A site built from loops, with aromatic rings lying among charged and polar groups, poses a mixed chemical problem. A helical binder has to cover the greasy surfaces while leaving each nearby polar group either a partner or access to water. Here the site belonged to a BspA family leucine-rich repeat surface protein from Spiroplasma, possibly one domain of it, and the binder was an 81-residue minibinder. All structures and binding outcomes were computed rather than measured.

Target sequence: MPKTIKEVPDKLPSEITSLNFMFLGASQFNQDLSTWDVSRVEDMVGTFANTLAFNQDISKWDSSKVVDMGYMFYKASLFNKDLSKWNVNEVLWHGWFAKNSEFENDPNKWPKFKN

Starting binder: MKKKEMLERLEKIKEDLIEGQELVDEDSPFYELYEAMIEDADYVKEIIDSDEDDEHKQRLFDAFSKHFEKLRKAVEEELAQ

Backbone model:
């Protein structure tokens, strides 16, 4: 799990409800994830933390069941896609969402967290 | 939760983070995240000690504690294999 993932399948298995730490520290990963169905995912803690190359458009992900996005882009060097249309109505925790990342500089592109 | 209890639990979390970091290799992606959370424990303490309202302090502490528990579980699973 803590290994630096370089490739993933085009389809996310439907039984997966957590993406916690999936790409943590994945310095070379930049595969298109737009075809992943994340509609059953409930947790995205640290999913892209410390990524150096990831900058694929995931704006079409269905985030409506996600409750936790803490550290999701912590220290993410390149990510800058517009996530402002994500449904984050169920998100309860989003601490350190983009701290120390390039994305921290573009708050207009962040999901519109209720807090 | 009272300020004193939050500070005691936060100190325990920080101790657990330091111990957990010693269990992972320095080249593990978890190592750097541990380092970040150890630093963030100091930030959370600073807020708890400040004049912020109690609801804000509680929300920040709860978020930090929740993230710590998720990190701890992920590392325990890695080490158990």
């Amino acid at each position: 799990m803590p290994k630096t993932i370089k490739e993933v399948p085009d389809k996310l298995p439907s039984e997966i409800t957590s993406l916690n730490f999936m790409f943590l520290g994945a310095s070379q990963f930049n595969q298109d994830l737009s075809t992943w169905d994340v509609s059953r995912v409930e947790d995205m803690v640290g999913t892209f933390a410390n990524t150096l190359a990831f900058n694929q458009d995931i704006s079409k992900w269905d985030s409506s069941k996600v409750v936790d996005m803490g550290y999701m882009f912590y220290k993410a060097s390149l990510f800058n896609k517009d996530l402002s249309k994500w449904n984050v109505n169920e998100v309860l925790w989003h601490g350190w969402f983009a701290k120390n990342s390039e994305f921290e500089n573009d708050p207009n592109k962040w999901p519109k967290f209720k807090n | 939760m009272k300020k004193k209890e939050m500070l005691e639990r936060l100190e325990k979390i920080k101790e657990d983070l330091i111990e957990g970091q010693e269990l992972v290799d320095e080249d593990s992606p978890f190592y750097e995240l541990y380092e970040a959370m150890i630093e963030d424990a100091d930030y959370v303490k600073e807020i708890i000690d400040s004049d912020e309202d109690d609801e804000h302090k509680q929300r920040l502490f709860d978020a930090f504690s929740k993230h710590f528990e998720k990190l701890r579980k992920a590392v325990e699973e890695e080490l158990a294999q």

Target residues are labelled as such, and all other residues and all substitutions belong to the binder. In the starting model, helix 2 met the target from P29 to V44, and helix 3 from L60 to A74. Each variant was built on the best design so far.

The binder with A36G was predicted to bind about as avidly as the starting design, which was kept. A36 had rested against target Y74, whereas glycine only grazed target Y71 and W96. The pose shifted and E32 picked up target Y74, which may have offset the missing methyl group.

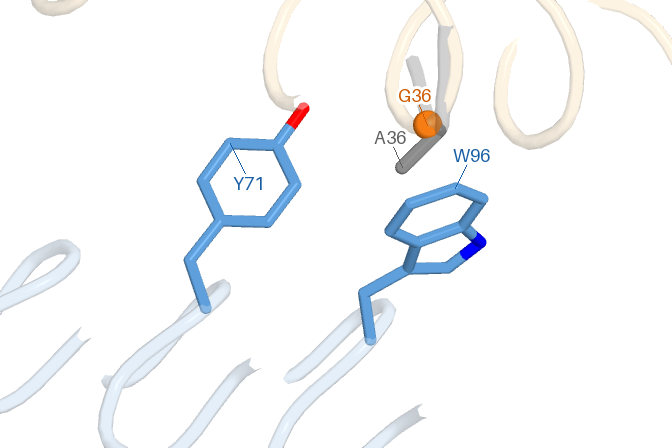
A36G near target Y71 and W96, with the old binder laid onto the new pose, the old side chain in gray, the new residue in orange and target residues in blue. The close-ups each come from a single predicted structure, whose polar contacts are dashed; the text goes by what most predictions agree on, which may be fewer bonds.

Predicted binding after A36R, D40F, H67K and L71Y was far weaker. No reliable pose emerged, so only the old contacts offered clues. D40 had hydrogen-bonded to target Y71 and paired with target K99, which phenylalanine cannot do. H67 had nestled against target V45, G70, Y71 and G95 while hydrogen-bonding to target D68.

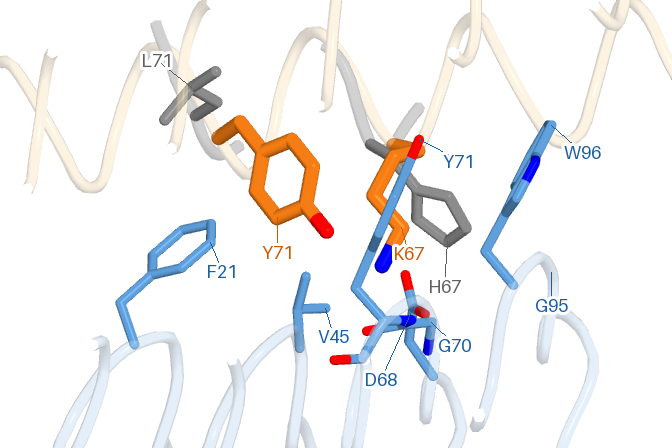
H67K and L71Y laid onto the earlier pose, with target F21, V45, D68 and Y71.

Consider D40Q with A74M. The pair hurt predicted binding. M74 lay against target F21 as alanine had. Q40 kept the hydrogen bond to target Y71 but lost the salt bridge to target K99, and V44, L60 and F64 came away from target W96. The longer side chain at 40 may have fitted less well.

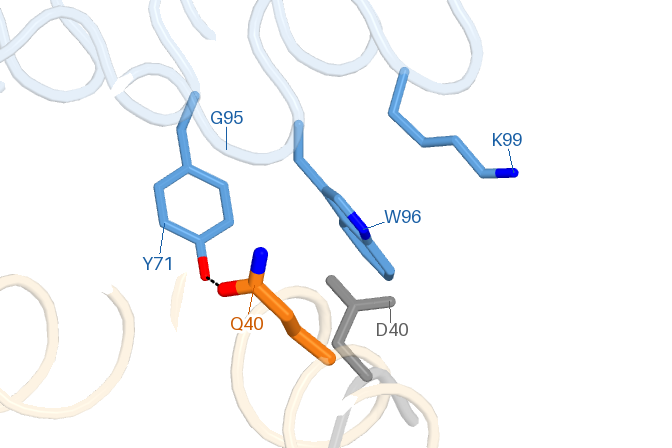
D40Q with target Y71, W96 and K99.

The binder with F30V was expected to bind less avidly than the best design so far. The phenyl ring had covered target F21 and L24, while valine found no lasting contact and the pose shifted. Valine was probably too short to reach this hydrophobic patch.

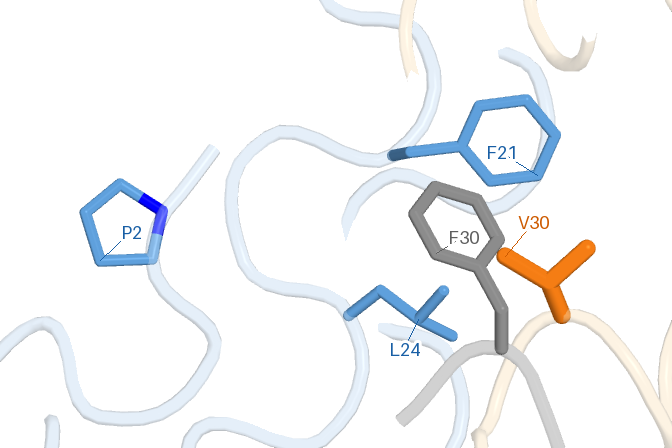
F30V with target P2, F21 and L24.

Modelled binding after A63G and E78D, both in helix 3, was far stronger, and both were carried forward. A63 had pressed against target W93, which glycine only brushed. E78 had skimmed target M1 and K3, while D78 settled against target M1. Removing a methyl group may have given the tryptophan room, but these small contact changes did not explain so large a gain.

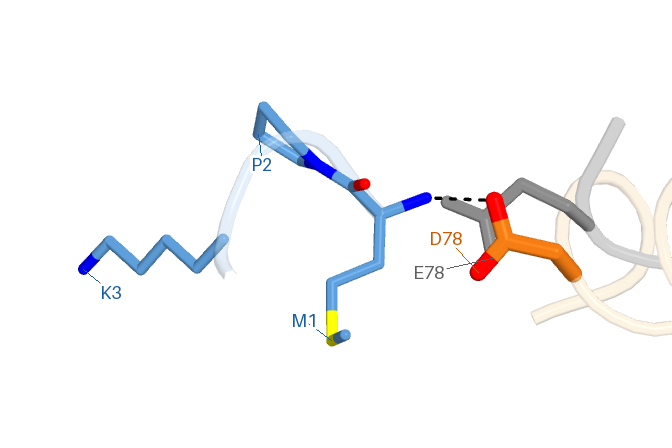
E78D with target M1, P2 and K3.

Take R59N, in helix 3. It helped predicted binding and was kept. Arginine had made no steady contact, whereas asparagine hydrogen-bonded to the backbone of target L92. S28 and P29 also reached target P2, and D62 reached target W93. A shorter, uncharged side chain may have let the binder sit more snugly.

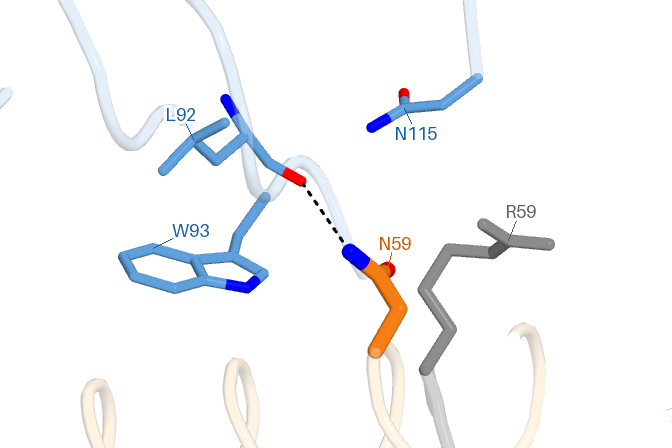
R59N with target L92, W93 and N115.

The binder with E32H, L33A, N59M and F64V was predicted to bind far less avidly than the best design so far. H32 lacked glutamate's hydrogen bond to target N50 and salt bridge to target K75. L33 had spanned target F21, L24 and Y71, but alanine reached only target L24, plausibly leaving a hydrophobic gap. M59 hydrogen-bonded through its backbone to target W93 instead of bonding to target L92, and V64 lost target W96.

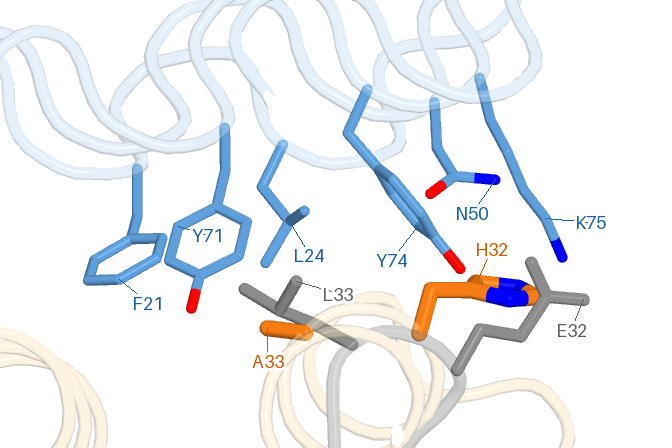
L33A and E32H with target F21, L24, N50, Y71 and K75.

Computed binding after F30M, M37D, L60V and L71Y was far weaker. In a shifted pose, M30 scarcely reached target L24 and V60 left target W96, although the new tyrosine still met target F21. D37 gained a hydrogen bond to target Y71, but placing a charge where methionine had packed may have carried a desolvation cost.

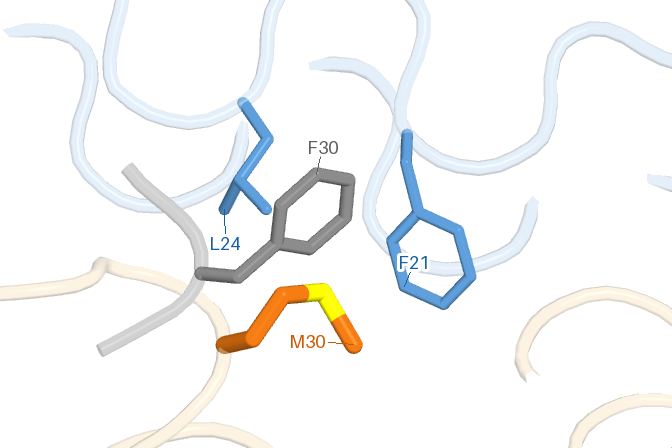
F30M with target F21 and L24.

Now consider E32P, L33Q, L60Q and F64L. They left predicted binding about the same and were not adopted. P32 gave up the polar links to target N50 and K75, and positions 60 and 64 left target W96. Q33 still lay across target F21 and L24. New packing of A36 and E39 against target W96, and of M37 against target F21, may have compensated.

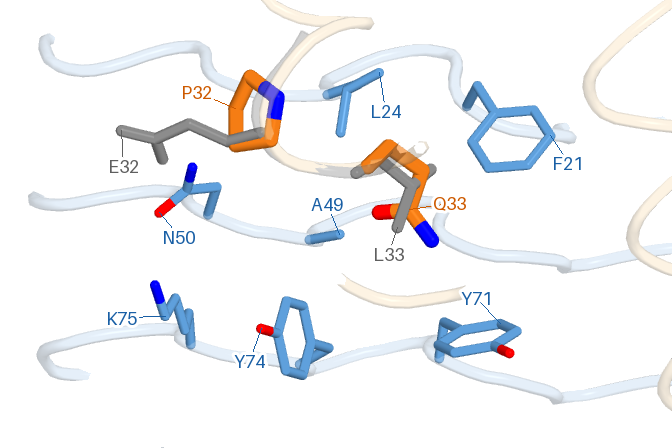
L33Q and E32P with target F21, L24, N50 and K75.

The binder with L60V and K66P was expected to bind far less avidly than the best design so far. Position 60 moved from target W96 to target W93, proline lost lysine's contact with target W93, and N59 lost its bond to target L92. Proline lacks the amide hydrogen that a helix relies on, so it may have distorted helix 3.

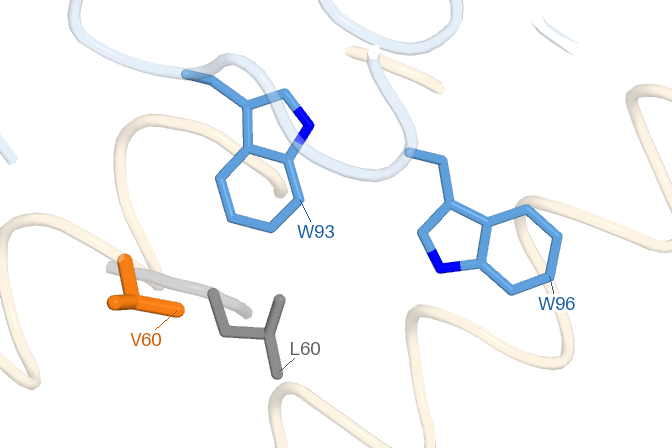
L60V with target W93 and W96.

Predicted binding after D27E, D40Y, G63A and L71Y was far weaker. D40 had hydrogen-bonded to target Y71 and W96 and paired with target K99. Y40 merely leaned on target W93, G95 and W96, and the pose shifted, suggesting that bulk was a poor exchange for polar bonds. A63 again met target W93, position 71 stayed on target F21, and E27, in a loop, had no stable partner.

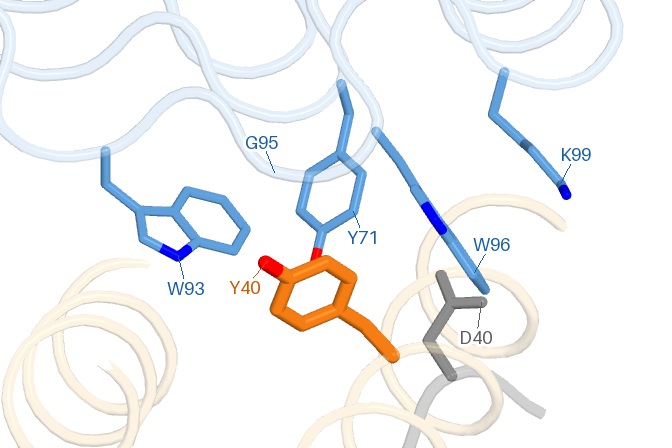
D40Y with target Y71, W93, W96 and K99.

Let's turn to L33M, D40N, L60E and K66R. Together they helped predicted binding, and all were carried forward. M33 covered target F21, L24 and Y71 as leucine had. N40 kept the hydrogen bonds to target Y71 and W96 without the salt bridge, and E60 let go of target W96. R66 retained target W93 and added salt bridges to target D43 and D68. Its guanidinium group suited that acidic patch and plausibly contributed, though it was not tested alone.

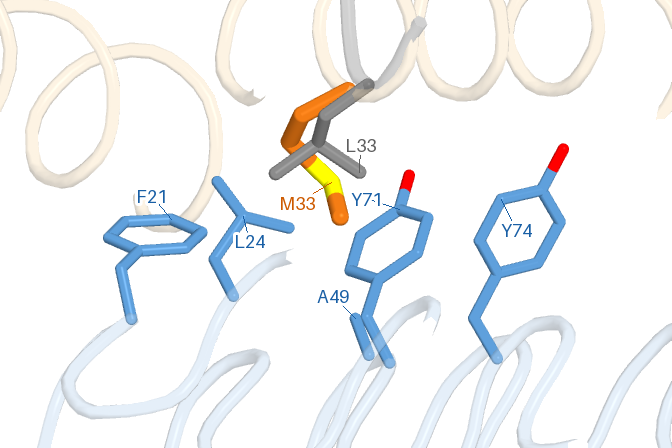
L33M with target F21, L24 and Y71.

The binder with F30L, E32D, M33D and G63A was predicted to bind far less avidly than the best design so far. It could not be placed with confidence. Aspartate at 33 would have faced target F21, L24 and Y71, a poor setting for a charge. The shorter residues at 30 and 32 may also have fallen short of target L24 and K75.

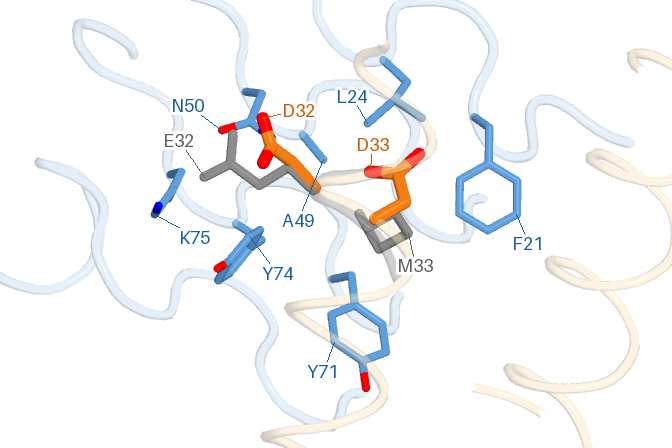
M33D and E32D laid onto the earlier pose, with target F21, L24, Y71 and K75.

Modelled binding after D62S and F64H was about the same, so neither was kept. S62 hydrogen-bonded to target W93, which aspartate had only grazed, but the backbone of N59 lost its bond to that residue, perhaps an even trade. H64 gave up only a glancing contact with target Y71.

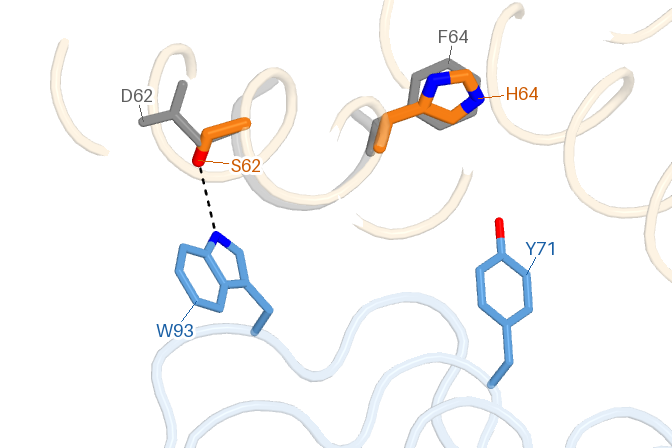
D62S and F64H with target Y71 and W93.

Take P29M, G63T, F64I and L71K. They greatly hurt predicted binding, and the pose was uncertain. P29 had fitted against target P2, T4 and L24, and L71 against target F21. Losing the compact proline ring, bringing a charge to a greasy contact, or crowding target W93 with threonine could each have mattered.

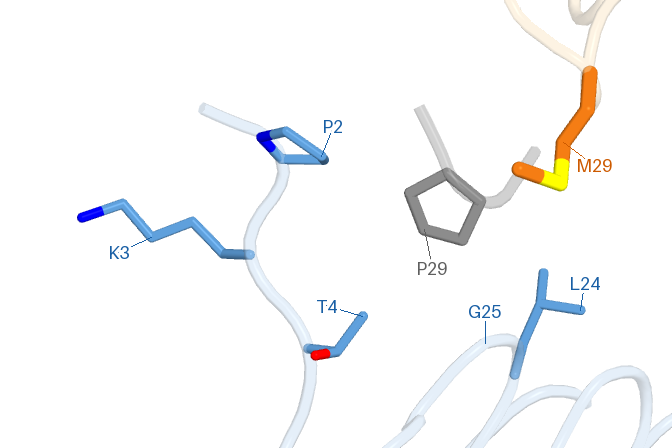
P29M laid onto the earlier pose, with target P2, T4 and L24.

The binder with N59L was expected to bind about as avidly as the best design so far, and asparagine stayed. Leucine lost the hydrogen bond to target L92, kept the backbone bond to target W93 and added packing there. The earlier gain at this position may therefore have owed more to removing arginine than to one particular bond.

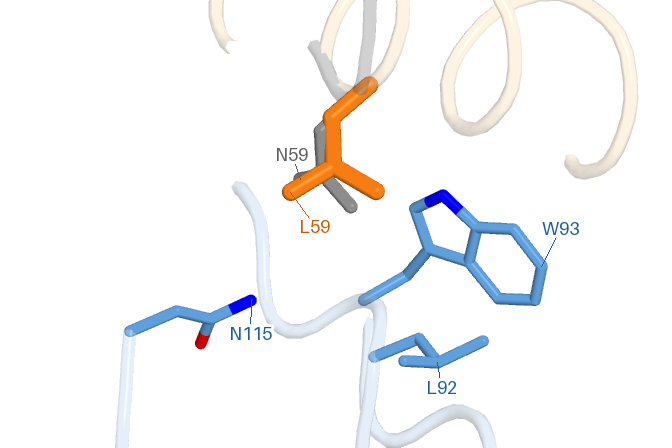
N59L with target L92, W93 and N115.

Computed binding after D27S and M33F was essentially unchanged, and the pair was not adopted. F33 kept methionine's partners and added target A49, while S27 largely withdrew from target P2. There seemed to be room for a ring at 33, but the exchange brought no net benefit.

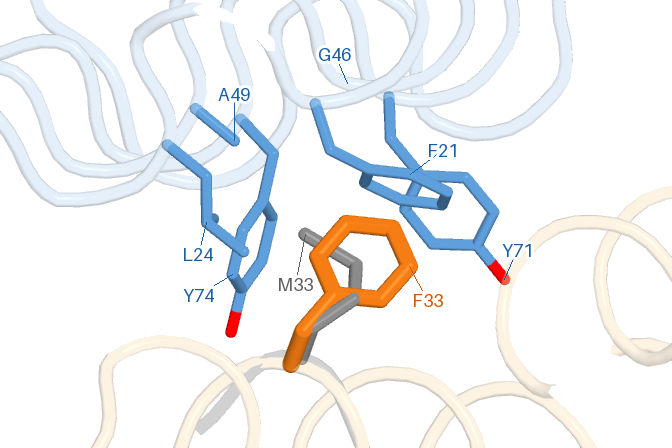
M33F with target F21, L24, A49 and Y71.

Consider M37W, G63F, R66Y and A74V. They sharply hurt predicted binding, and no dependable pose was found. Tyrosine could not have kept arginine's salt bridges to target D43 and D68. The larger residues at 37, 63 and 74 may also have crowded target Y71, W93 and F21, respectively.

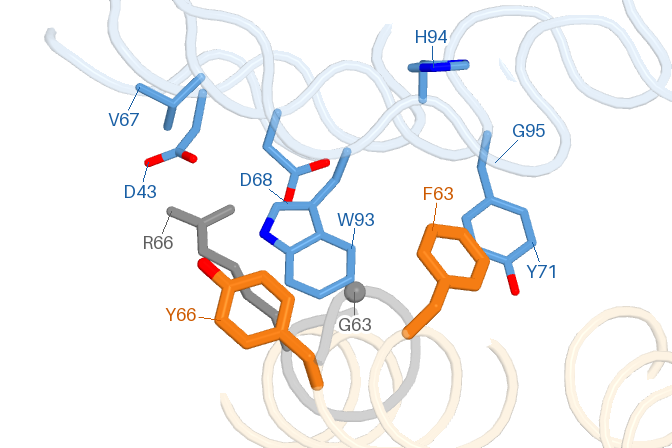
R66Y and G63F laid onto the earlier pose, with target D43, D68 and W93.

The binder with P29I, E32R, E39L and N59S was predicted to bind less avidly than the best design so far. I29 kept target P2 and L24 but lost target T4. R32 replaced the salt bridge to target K75 with a potentially repulsive like charge. L39 hardly reached target W96, where glutamate had packed, and S59 lacked the bond to target L92.

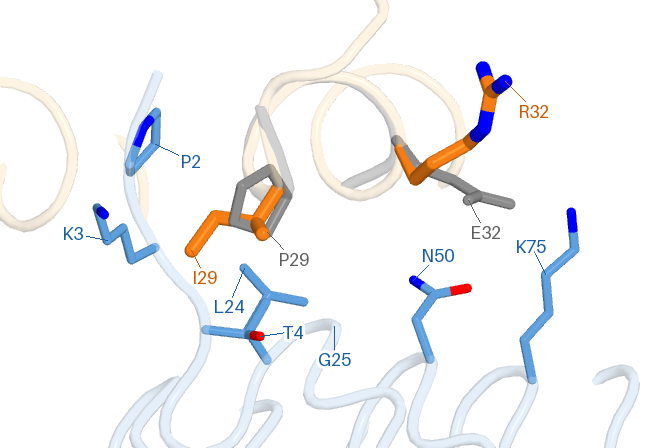
P29I and E32R with target P2, T4, L24, N50 and K75.

The best design overall carried L33M, D40N, R59N, L60E, A63G, K66R and E78D. It had a confidently modelled interface and was predicted to bind far more strongly than the start.

Final binder: MKKKEMLERLEKIKEDLIEGQELVDEDSPFYEMYEAMIENADYVKEIIDSDEDDEHKQNEFDGFSRHFEKLRKAVEEDLAQ

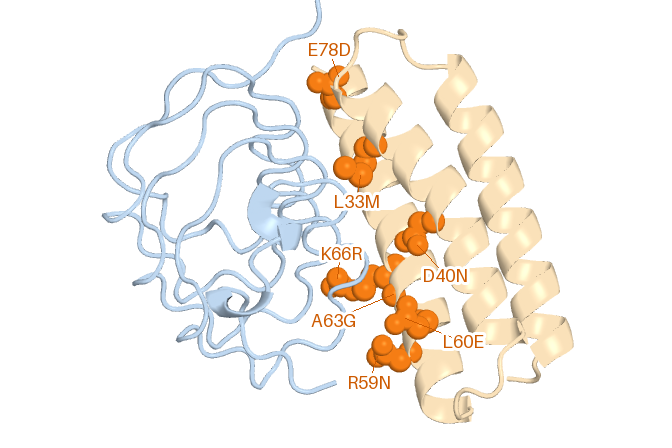
The final complex, with the target in pale blue, the binder in pale orange and side chains that differ from the start as orange spheres.

On helix 2, the predictions favored hydrophobic cover for target F21, L24 and Y71, supplied by P29, F30, M37 and a sizeable uncharged residue at 33. At 40 they favored a short hydrogen-bonding side chain, aspartate or asparagine, facing target Y71 and W96. On helix 3, they favored asparagine or leucine over arginine at 59, glycine at 63 beside target W93 (introduced together with D78), R66 and H67 at the acidic patch around target D68, and L71 and A74 against target F21. Positions 60 and 64 could give up their contacts.

The clearest thing to avoid was shrinking F30 to valine, which weakened predicted binding by itself. The other warnings came from combined substitutions and were less certain. The predictions disfavored variants with alanine or aspartate at 33, an aromatic ring at 40, anything larger than glycine at 63, proline or tyrosine at 66, or tyrosine or lysine at 71.